The target is a LysR family transcriptional regulator from Streptomyces, possibly a single domain of it.

Target sequence: MELRSLRHFSALAETLNFRVAAEHLHLTQPALTRSIAALERELGVQLFDRDKRHVALTADGAELLERAGEVLADAERLPPPPRG

Starting nanobody, numbered sequentially along the chain: QVQLQESGGGLVQAGGSLRLSCAASERTDGIDAMGWFRQGPGKEREFAAAIWLRDGDTYYADSVKGRFTISRDNDKNTVYLQMNSLKPDDTAVYYCAAYLFATEDDLYSRDNVDYWGQGTQVTVSS

Folding the sequences together gives this model.
Amino acid sequence: MELRSLRHFSALAETLNFRVAAEHLHLTQPALTRSIAALERELGVQLFDRDKRHVALTADGAELLERAGEVLADAERLPPPPRG
Amino acid sequence: QVQLQESGGGLVQAGGSLRLSCAASERTDGIDAMGWFRQGPGKEREFAAAIWLRDGDTYYADSVKGRFTISRDNDKNTVYLQMNSLKPDDTAVYYCAAYLFATEDDLYSRDNVDYWGQGTQVTVSS
């Protein structure tokens, strides 16, 4: 699981709107939808409810959101990778 | 990952009928909706019809309402477009579309389509 996938997930979880999250991430909407689908497949769980009218977080999504906040905060404290 | 394969295109006289099929390579339980766009000569790719896979609700462009019917067979991972009362203006390449995460408003724009088929030509002669 890549940190980029967690950042995509977190942006969608904050906005609950694929178009808005994609704009914040500088992605097309299909690029974001495919990233989220790939993450759900990797984890074997549904992170967002599939509803015709709105996007909503599942219970598994809420759990991941809490853990993602911890992981992303820790990653920001790591020193930059060495220059090769 | 999702591959879409259209079939059923061809040449037909005005007033005739054709049935297009689009089969998805994987189970459709990860796909919210499937549908059809079409691109006529010198025109942009435009929405024709879509179906919500979980409940079967259907959505149509005004230009095809009453003449086209979209349907699904979730066991075969396939959607169909029955096209009746065809007109020369229906001449186009018809593209199957799949949406991984969609709201109803997302269905009408080509920019929200996650996967496209290769397209099948429909030609309606006068």
């Amino acid at each position: 699981m890549e940190l980029r996938s967690l950042r995509h997930f977190s942006a969608l979880a904050e906005t609950l709107n694929f178009r808005v999250a994609a704009e914040h991430l500088h992605l097309t909407q299909p690029a974001l939808t495919r990233s989220i689908a790939a993450l759900e497949r990797e984890l074997g769980v549904q992170l967002f409810d599939r509803d015709k009218r709105h996007v909503a977080l599942t219970a598994d999504g809420a759990e991941l959101l809490e853990r993602a906040g911890e992981v992303l905060a820790d990653a920001e404290r790591l020193p930059p990778p060495p220059r090769g | 990952q999702v591959q879409l394969q259209e079939s059923g295109g061809g040449l037909v006289q005005a007033g005739g009928s054709l049935r297009l099929s689009c089969a998805a390579s994987e189970r459709t339980d990860g796909i919210d909706a499937m549908g059809w766009f079409r691109q006529g000569p010198g025109k942009e790719r435009e929405f024709a019809a879509a179906i919500w896979l979980r409940d079967g609700d259907t959505y149509y462009a005004d230009s095809v309402k009453g003449r086209f019917t979209i349907s699904r067979d979730n066991d075969k991972n396939t959607v169909y477009l029955q096209m009746n009362s065809l007109k020369p203006d229906d001449t186009a390449v018809y593209y199957c579309a799949a949406y991984l995460f969609a709201t109803e408003d997302d269905l009408y724009s080509r920019d929200n389509v996650d996967y496209w088929g290769q397209g099948t030509q429909v030609t309606v002669s006068s």

All the structures and binding outcomes that follow come from computation, and none has been measured.

We begin with Arg54→Asp/Ala102→Gln/Val113→Trp/Tyr115→Glu, which is predicted to bind more weakly than the starting design. In the starting binder, Arg54 of CDR2 and Ala102 and Val113 of CDR3 only graze the target, whereas Tyr115 rests against target Arg34. The candidate has no reliable modelled pose, so we cannot inspect its new contacts or single out one substitution. The starting design remains the running best.

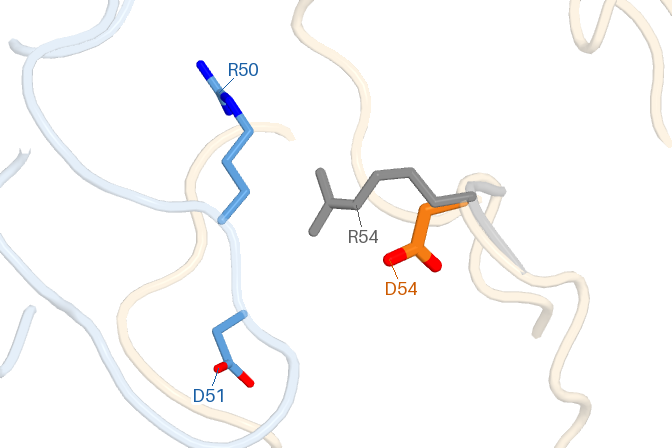
Arg54→Asp near target Arg50 and Asp51, laid onto the earlier design's pose, with the old side chain gray, the new one orange and target residues blue. Dashes in these pictures mark polar contacts in a single prediction; the text goes by what most predictions agree on, which may be fewer bonds.

Next comes Asn112→Phe in CDR3, and predicted affinity is lower. The asparagine just brushes target Gln29. Phenylalanine offers a larger, nonpolar surface, but the model cannot place this candidate with confidence, and the contacts leave the loss unexplained.

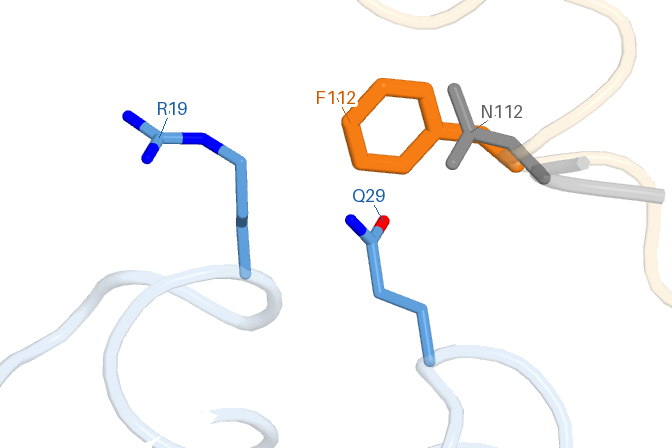
Asn112→Phe, with target Arg19 and Gln29.

Asp55→Tyr/Leu100→Gln/Phe101→Ile/Asp114→Val is predicted to weaken binding. Binder Asp55 forms a salt bridge with target Lys52, Leu100 leans on target Arg34, and Asp114 hydrogen-bonds to target Thr33. Binder Phe101 nestles among the target's Phe18, Thr33, Ile36, Ala37, Glu40 and Arg50. No dependable pose emerges once they are replaced. Removing a charge pair, a polar side-chain contact and a well-surrounded ring together is plausibly costly, though we cannot apportion the cost.

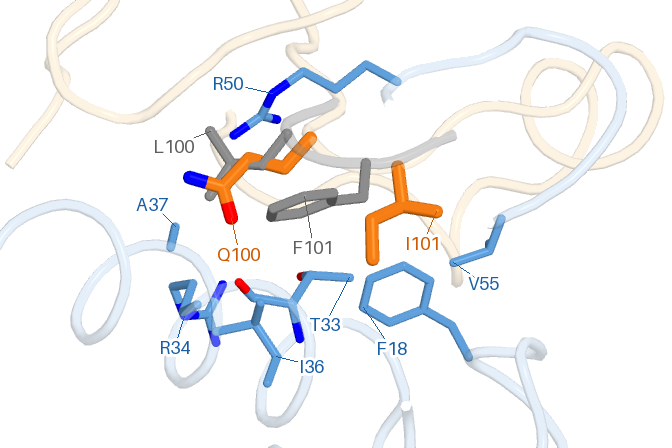
Phe101→Ile and Leu100→Gln laid onto the earlier design's pose, with target Phe18, Thr33, Arg34, Ile36, Ala37, Arg50 and Val55.

With Trp52→Tyr in CDR2, the nanobody is predicted to bind more weakly. The tryptophan lies against target Lys52, a natural pairing because an aromatic face suits both lysine's hydrocarbon stem and its charge. Tyrosine's smaller ring may offer less here, but the candidate's placement is too uncertain to tell.

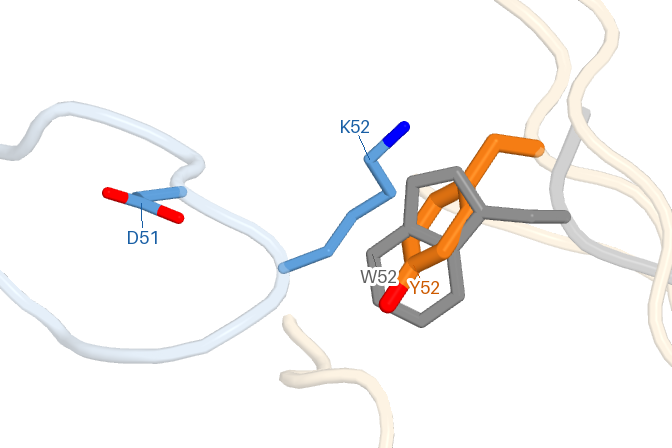
Trp52→Tyr, with target Asp51 and Lys52.

The following candidate carries Trp52→Tyr/Tyr99→Asn/Asn112→Phe/Asp114→Ala, and it is predicted to bind much more tightly. Binder Tyr52 takes over the contact with target Lys52, and Phe112 now settles against target Phe18, Gln29 and Thr33. Binder Ala114 gives up the aspartate's hydrogen bond to Thr33 but keeps its backbone bond to target Arg34. Position 99 has no lasting contact before or after. Elsewhere, binder Leu100 gains contact with target Thr33, and binder Thr103 with target His54.

Notice that Tyr52 and Phe112 each lowered predicted affinity when introduced alone, so context matters. Perhaps trimming Asp114 lets nonpolar side chains gather around Thr33, or Asn99 changes how CDR3 sits, but no single substitution can take the credit. All four go forward in the new running best.

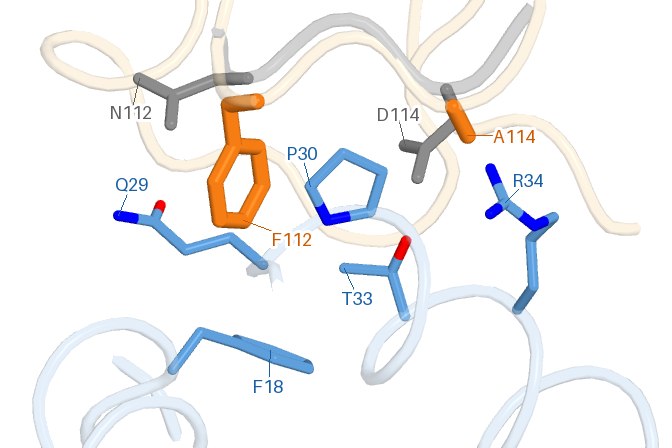
Asp114→Ala and Asn112→Phe, with target Phe18, Gln29, Pro30, Thr33 and Arg34.

On this background, Tyr52→His makes predicted affinity much lower. The tyrosine lies along target Lys52, while the histidine candidate finds no trustworthy pose. Histidine is smaller and more polar, and probably makes a poorer partner for the lysine. Tyr52 stays.

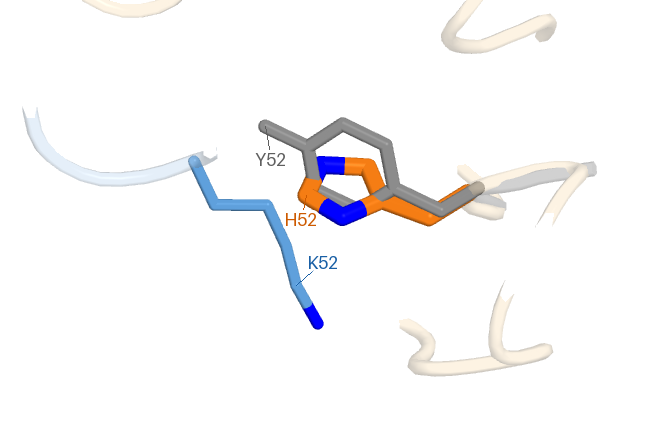
Tyr52→His laid onto the earlier design's pose, beside target Lys52.

Asp106→Tyr, in CDR3, is predicted to weaken binding. The aspartate has only a glancing contact with target Arg19. The tyrosine reaches target Phe18 and Val55 and hydrogen-bonds to the backbone of Phe18, but binder Leu100 and Phe112 both lose touch with target Thr33. The new contacts seem to come at the expense of a better fit elsewhere, so we keep Asp106.

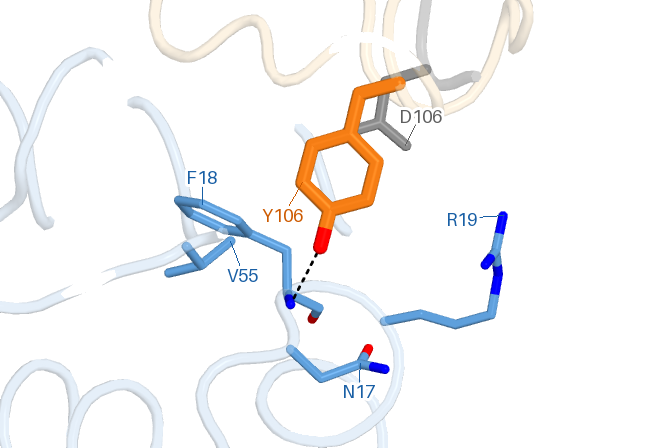
Asp106→Tyr, with target Asn17, Phe18, Arg19 and Val55.

Now take Phe101→Leu, which is predicted to bind far more weakly than the running best. The phenylalanine occupies the pocket lined by target Phe18, Thr33, Ile36, Ala37, Glu40 and Arg50, and with leucine the binding mode becomes uncertain. Both side chains are hydrophobic, which suggests that the pocket also needs the reach and flat shape of a ring.

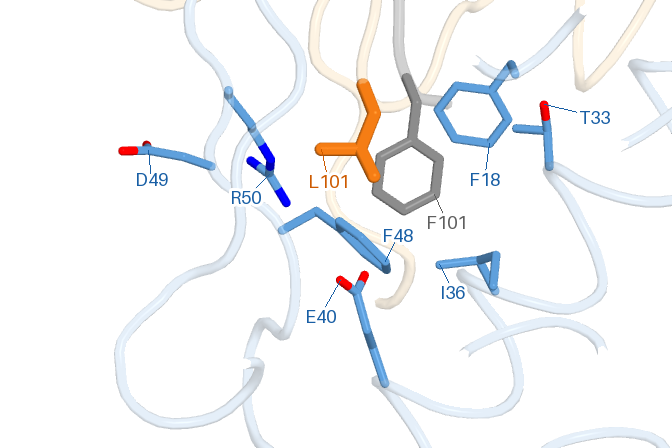
Phe101→Leu, with target Phe18, Thr33, Ile36, Glu40, Phe48, Asp49 and Arg50.

At the same position, Phe101→Tyr is predicted to strengthen binding. The ring keeps all its neighbors in the pocket, and the tyrosine adds hydrogen bonds to target Glu40 and to the backbone of target Ala37. A hydroxyl can be a liability in a pocket unless it finds polar partners, and here it appears to find them without disturbing the fit. Tyr101 joins the running best.

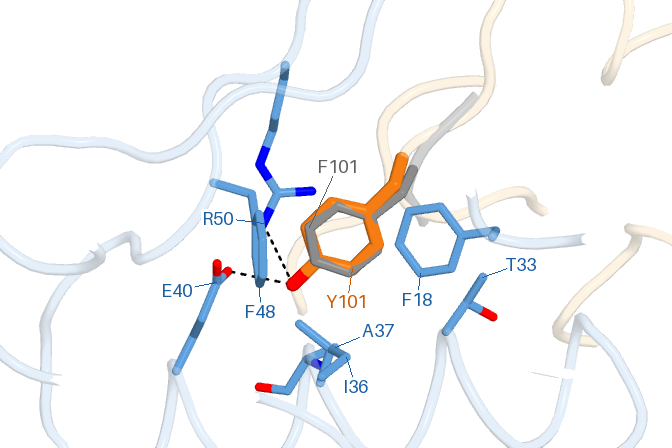
Phe101→Tyr, with target Phe18, Thr33, Ile36, Ala37, Glu40, Phe48 and Arg50.

For Phe112→Met, predicted affinity is far lower. Methionine still touches target Phe18 and Gln29, but loses the phenylalanine's contact with target Thr33. A slender, flexible chain probably covers this patch less well than a rigid ring. As with Tyr106, the predicted loss coincides with less contact at Thr33, and Phe112 is retained.

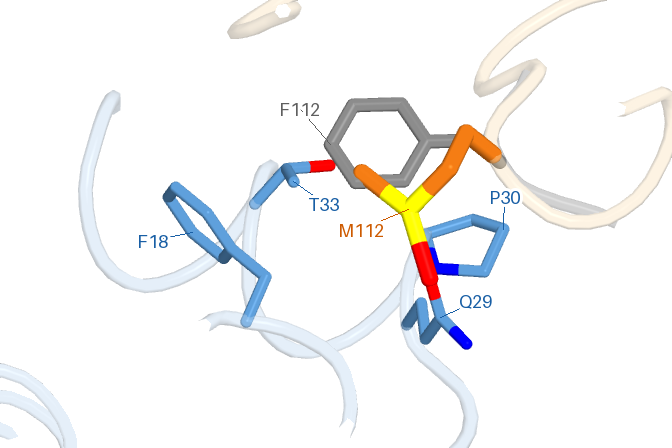
Phe112→Met, with target Phe18, Gln29, Pro30 and Thr33.

Moving to CDR1, Gly30→Ser is predicted to bind more weakly. The glycine's backbone hydrogen-bonds to target Arg50. Serine loses that bond and only skims target Ala37 and Arg50, so it apparently gives up a useful interaction with little in return. The running best is unchanged.

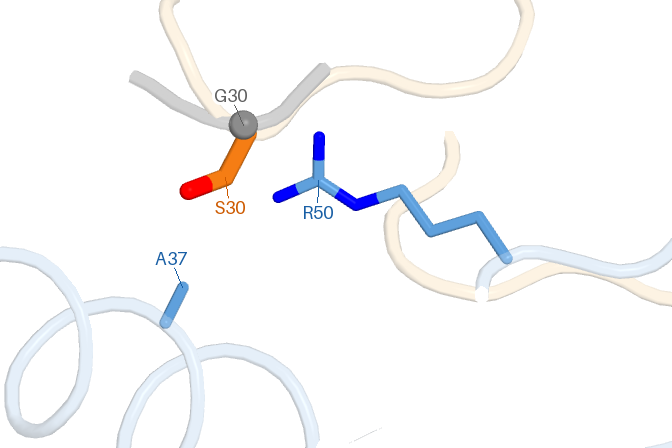
Gly30→Ser, with target Ala37 and Arg50.

Tyr115→Lys, at the end of CDR3, is predicted to weaken binding greatly. The tyrosine sits against target Arg34, and aromatic rings pair well with arginine's flat, charged group. Lysine removes the ring and would bring a positive charge close to another. Either change could matter, and the model offers no convincing pose to separate them.

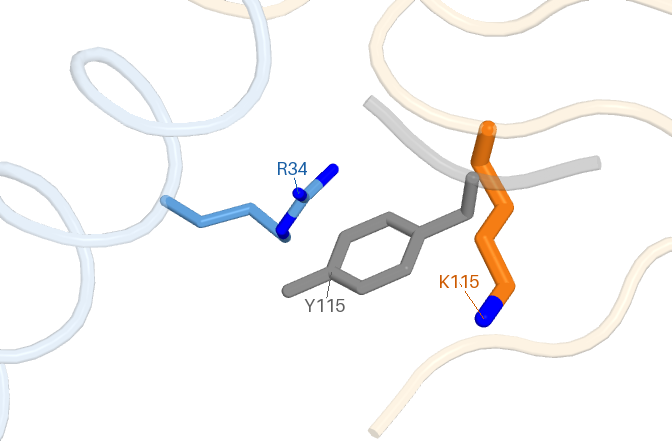
Tyr115→Lys, beside target Arg34.

Back in the pocket, Tyr101→Gln gives much lower predicted affinity. Glutamine can form hydrogen bonds, so in principle it might replace those that tyrosine makes to target Ala37 and Glu40. However, it is shorter and lacks a broad surface for target Phe18 and Ile36, and the candidate cannot be positioned reliably. Polarity alone does not seem to be enough.

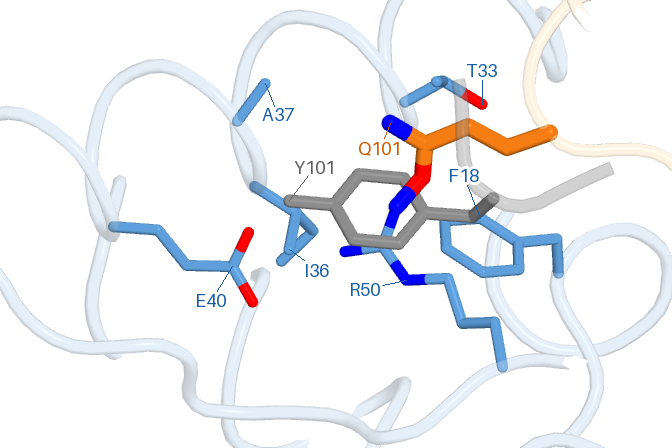
Tyr101→Gln, with target Phe18, Thr33, Ile36, Ala37, Glu40 and Arg50.

With Tyr115→Arg, the design is predicted to bind much more weakly. Arginine has a flat end that can sometimes stack on another arginine, but here the tyrosine's contact with target Arg34 gives way to an uncertain pose. Lysine fared similarly, and glutamate appeared in our first candidate, albeit with other substitutions. Together they suggest that a neutral ring suits this spot, and Tyr115 stays.

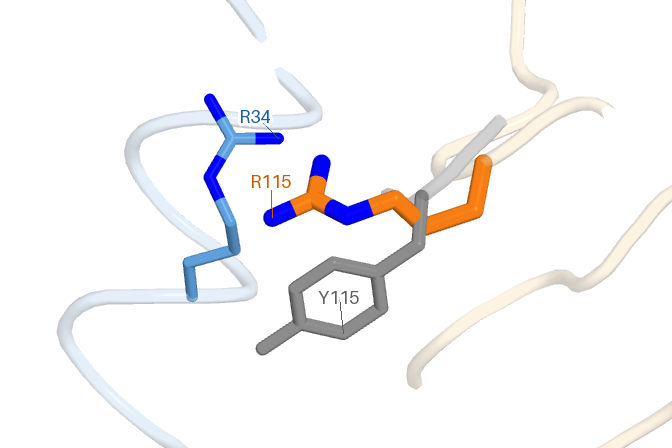
Tyr115→Arg, beside target Arg34.

The combination Leu100→Gln/Glu104→Trp/Phe112→Asp/Ala114→Glu is predicted to weaken binding sharply. In the running best, Leu100 touches target Thr33 and Arg34, Phe112 covers the patch around target Phe18, and the backbone of Ala114 bonds to Arg34. Binder Glu104 lies against target Lys52, with a hydrogen bond between their backbones. The candidate yields no credible pose. Crowding polar and acidic groups around Thr33 may spoil the fit, and the bulky tryptophan may interfere as well, but we cannot separate these effects.

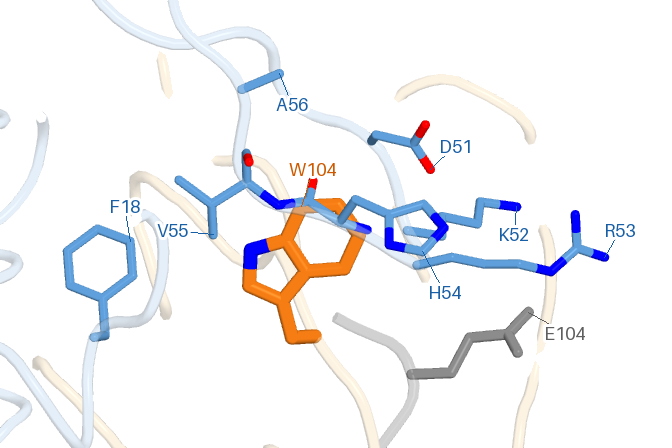
Glu104→Trp laid onto the earlier design's pose, with target Phe18, Asp51, Lys52, Arg53, His54, Val55 and Ala56.

Then we have Tyr101→Met, for which predicted affinity is much lower. Methionine is long and hydrophobic, but it cannot reproduce the tyrosine's flat face or its hydrogen bonds to target Ala37 and Glu40. The binding mode is again unresolved. Alongside leucine and glutamine, this points to a pocket that prefers an aromatic ring.

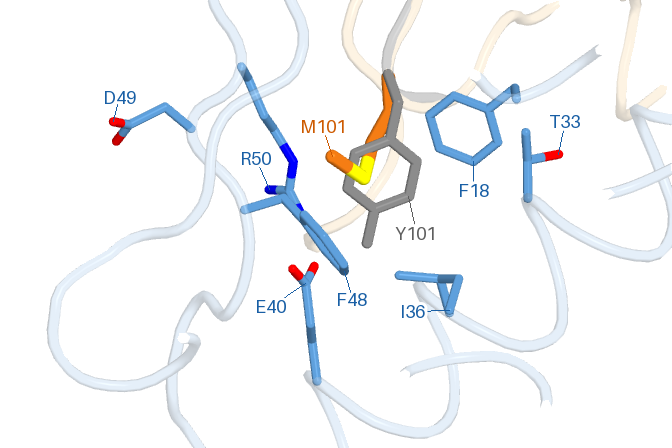
Tyr101→Met, with target Phe18, Thr33, Ile36, Glu40, Phe48, Asp49 and Arg50.

Returning to CDR1, Gly30→Glu is predicted to bind far more tightly. Glutamate preserves the glycine's backbone hydrogen bond to target Arg50 and adds a salt bridge with target Arg41. So the serine result does not mean that this position has no room for a side chain. The likely difference is that glutamate has the length and charge to reach Arg41 while the backbone bond holds. Glu30 is carried forward.

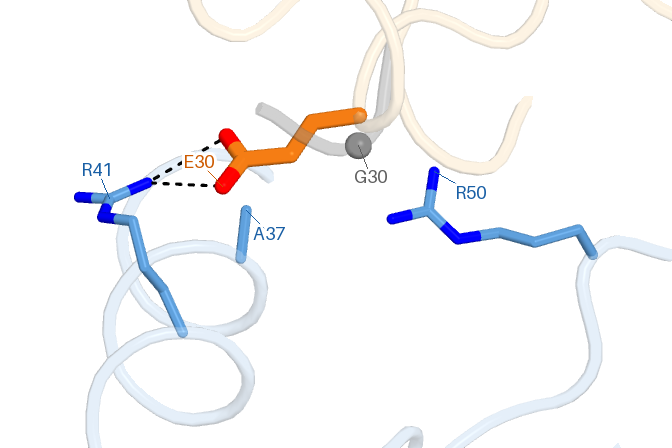
Gly30→Glu, with target Ala37, Arg41 and Arg50.

That candidate is the best overall. It differs from the start by Gly30→Glu/Trp52→Tyr/Tyr99→Asn/Phe101→Tyr/Asn112→Phe/Asp114→Ala, has a confidently modelled interface, and is predicted to bind much more tightly than the starting nanobody.

Final sequence: QVQLQESGGGLVQAGGSLRLSCAASERTDEIDAMGWFRQGPGKEREFAAAIYLRDGDTYYADSVKGRFTISRDNDKNTVYLQMNSLKPDDTAVYYCAANLYATEDDLYSRDFVAYWGQGTQVTVSS

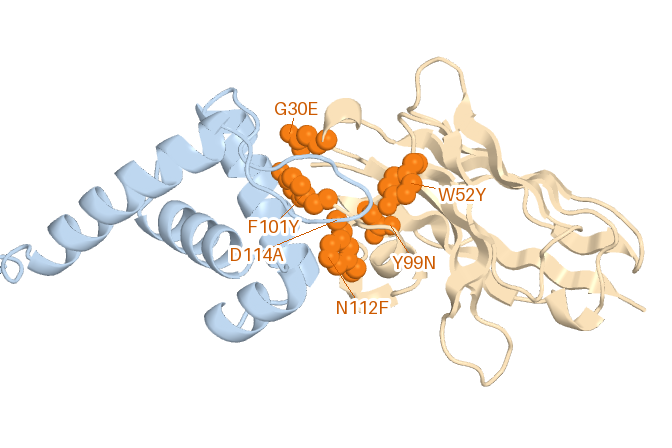
The whole final complex, with the target pale blue, the binder pale orange and the side chains that differ from the start shown as orange spheres.

So what does this target want from a binder? The predictions favor an aromatic ring at binder position 101, filling the pocket between target Phe18, Ile36 and their neighbors. Tyrosine does best, apparently because it also hydrogen-bonds to Ala37 and Glu40. Around that anchor, they favor nonpolar cover for target Thr33 from binder Leu100 and Phe112, with the phenylalanine's benefit seen only once Tyr52, Asn99 and Ala114 accompany it. They also favor binder Tyr115 against target Arg34, and tyrosine over histidine at binder position 52, against target Lys52.

The target's positive side chains are met by acids in the favored design. Binder Glu30 pairs with Arg41, Asp32 with Arg50, and Asp55 and Asp57 with Lys52, although only Glu30 is tested by itself. Backbone hydrogen bonds from binder positions 30, 104 and 114 complete the arrangement. Binder Arg27 and Arg54 still sit close to like charges on target Arg41 and Arg50, and whether replacing either alone would help remains open.

The predictions argue against nonaromatic side chains at binder position 101, positive ones at 115, methionine at 112 and serine at 30. They also caution against gaining contacts at the edge, as Tyr106 does, while losing the close fit around target Thr33.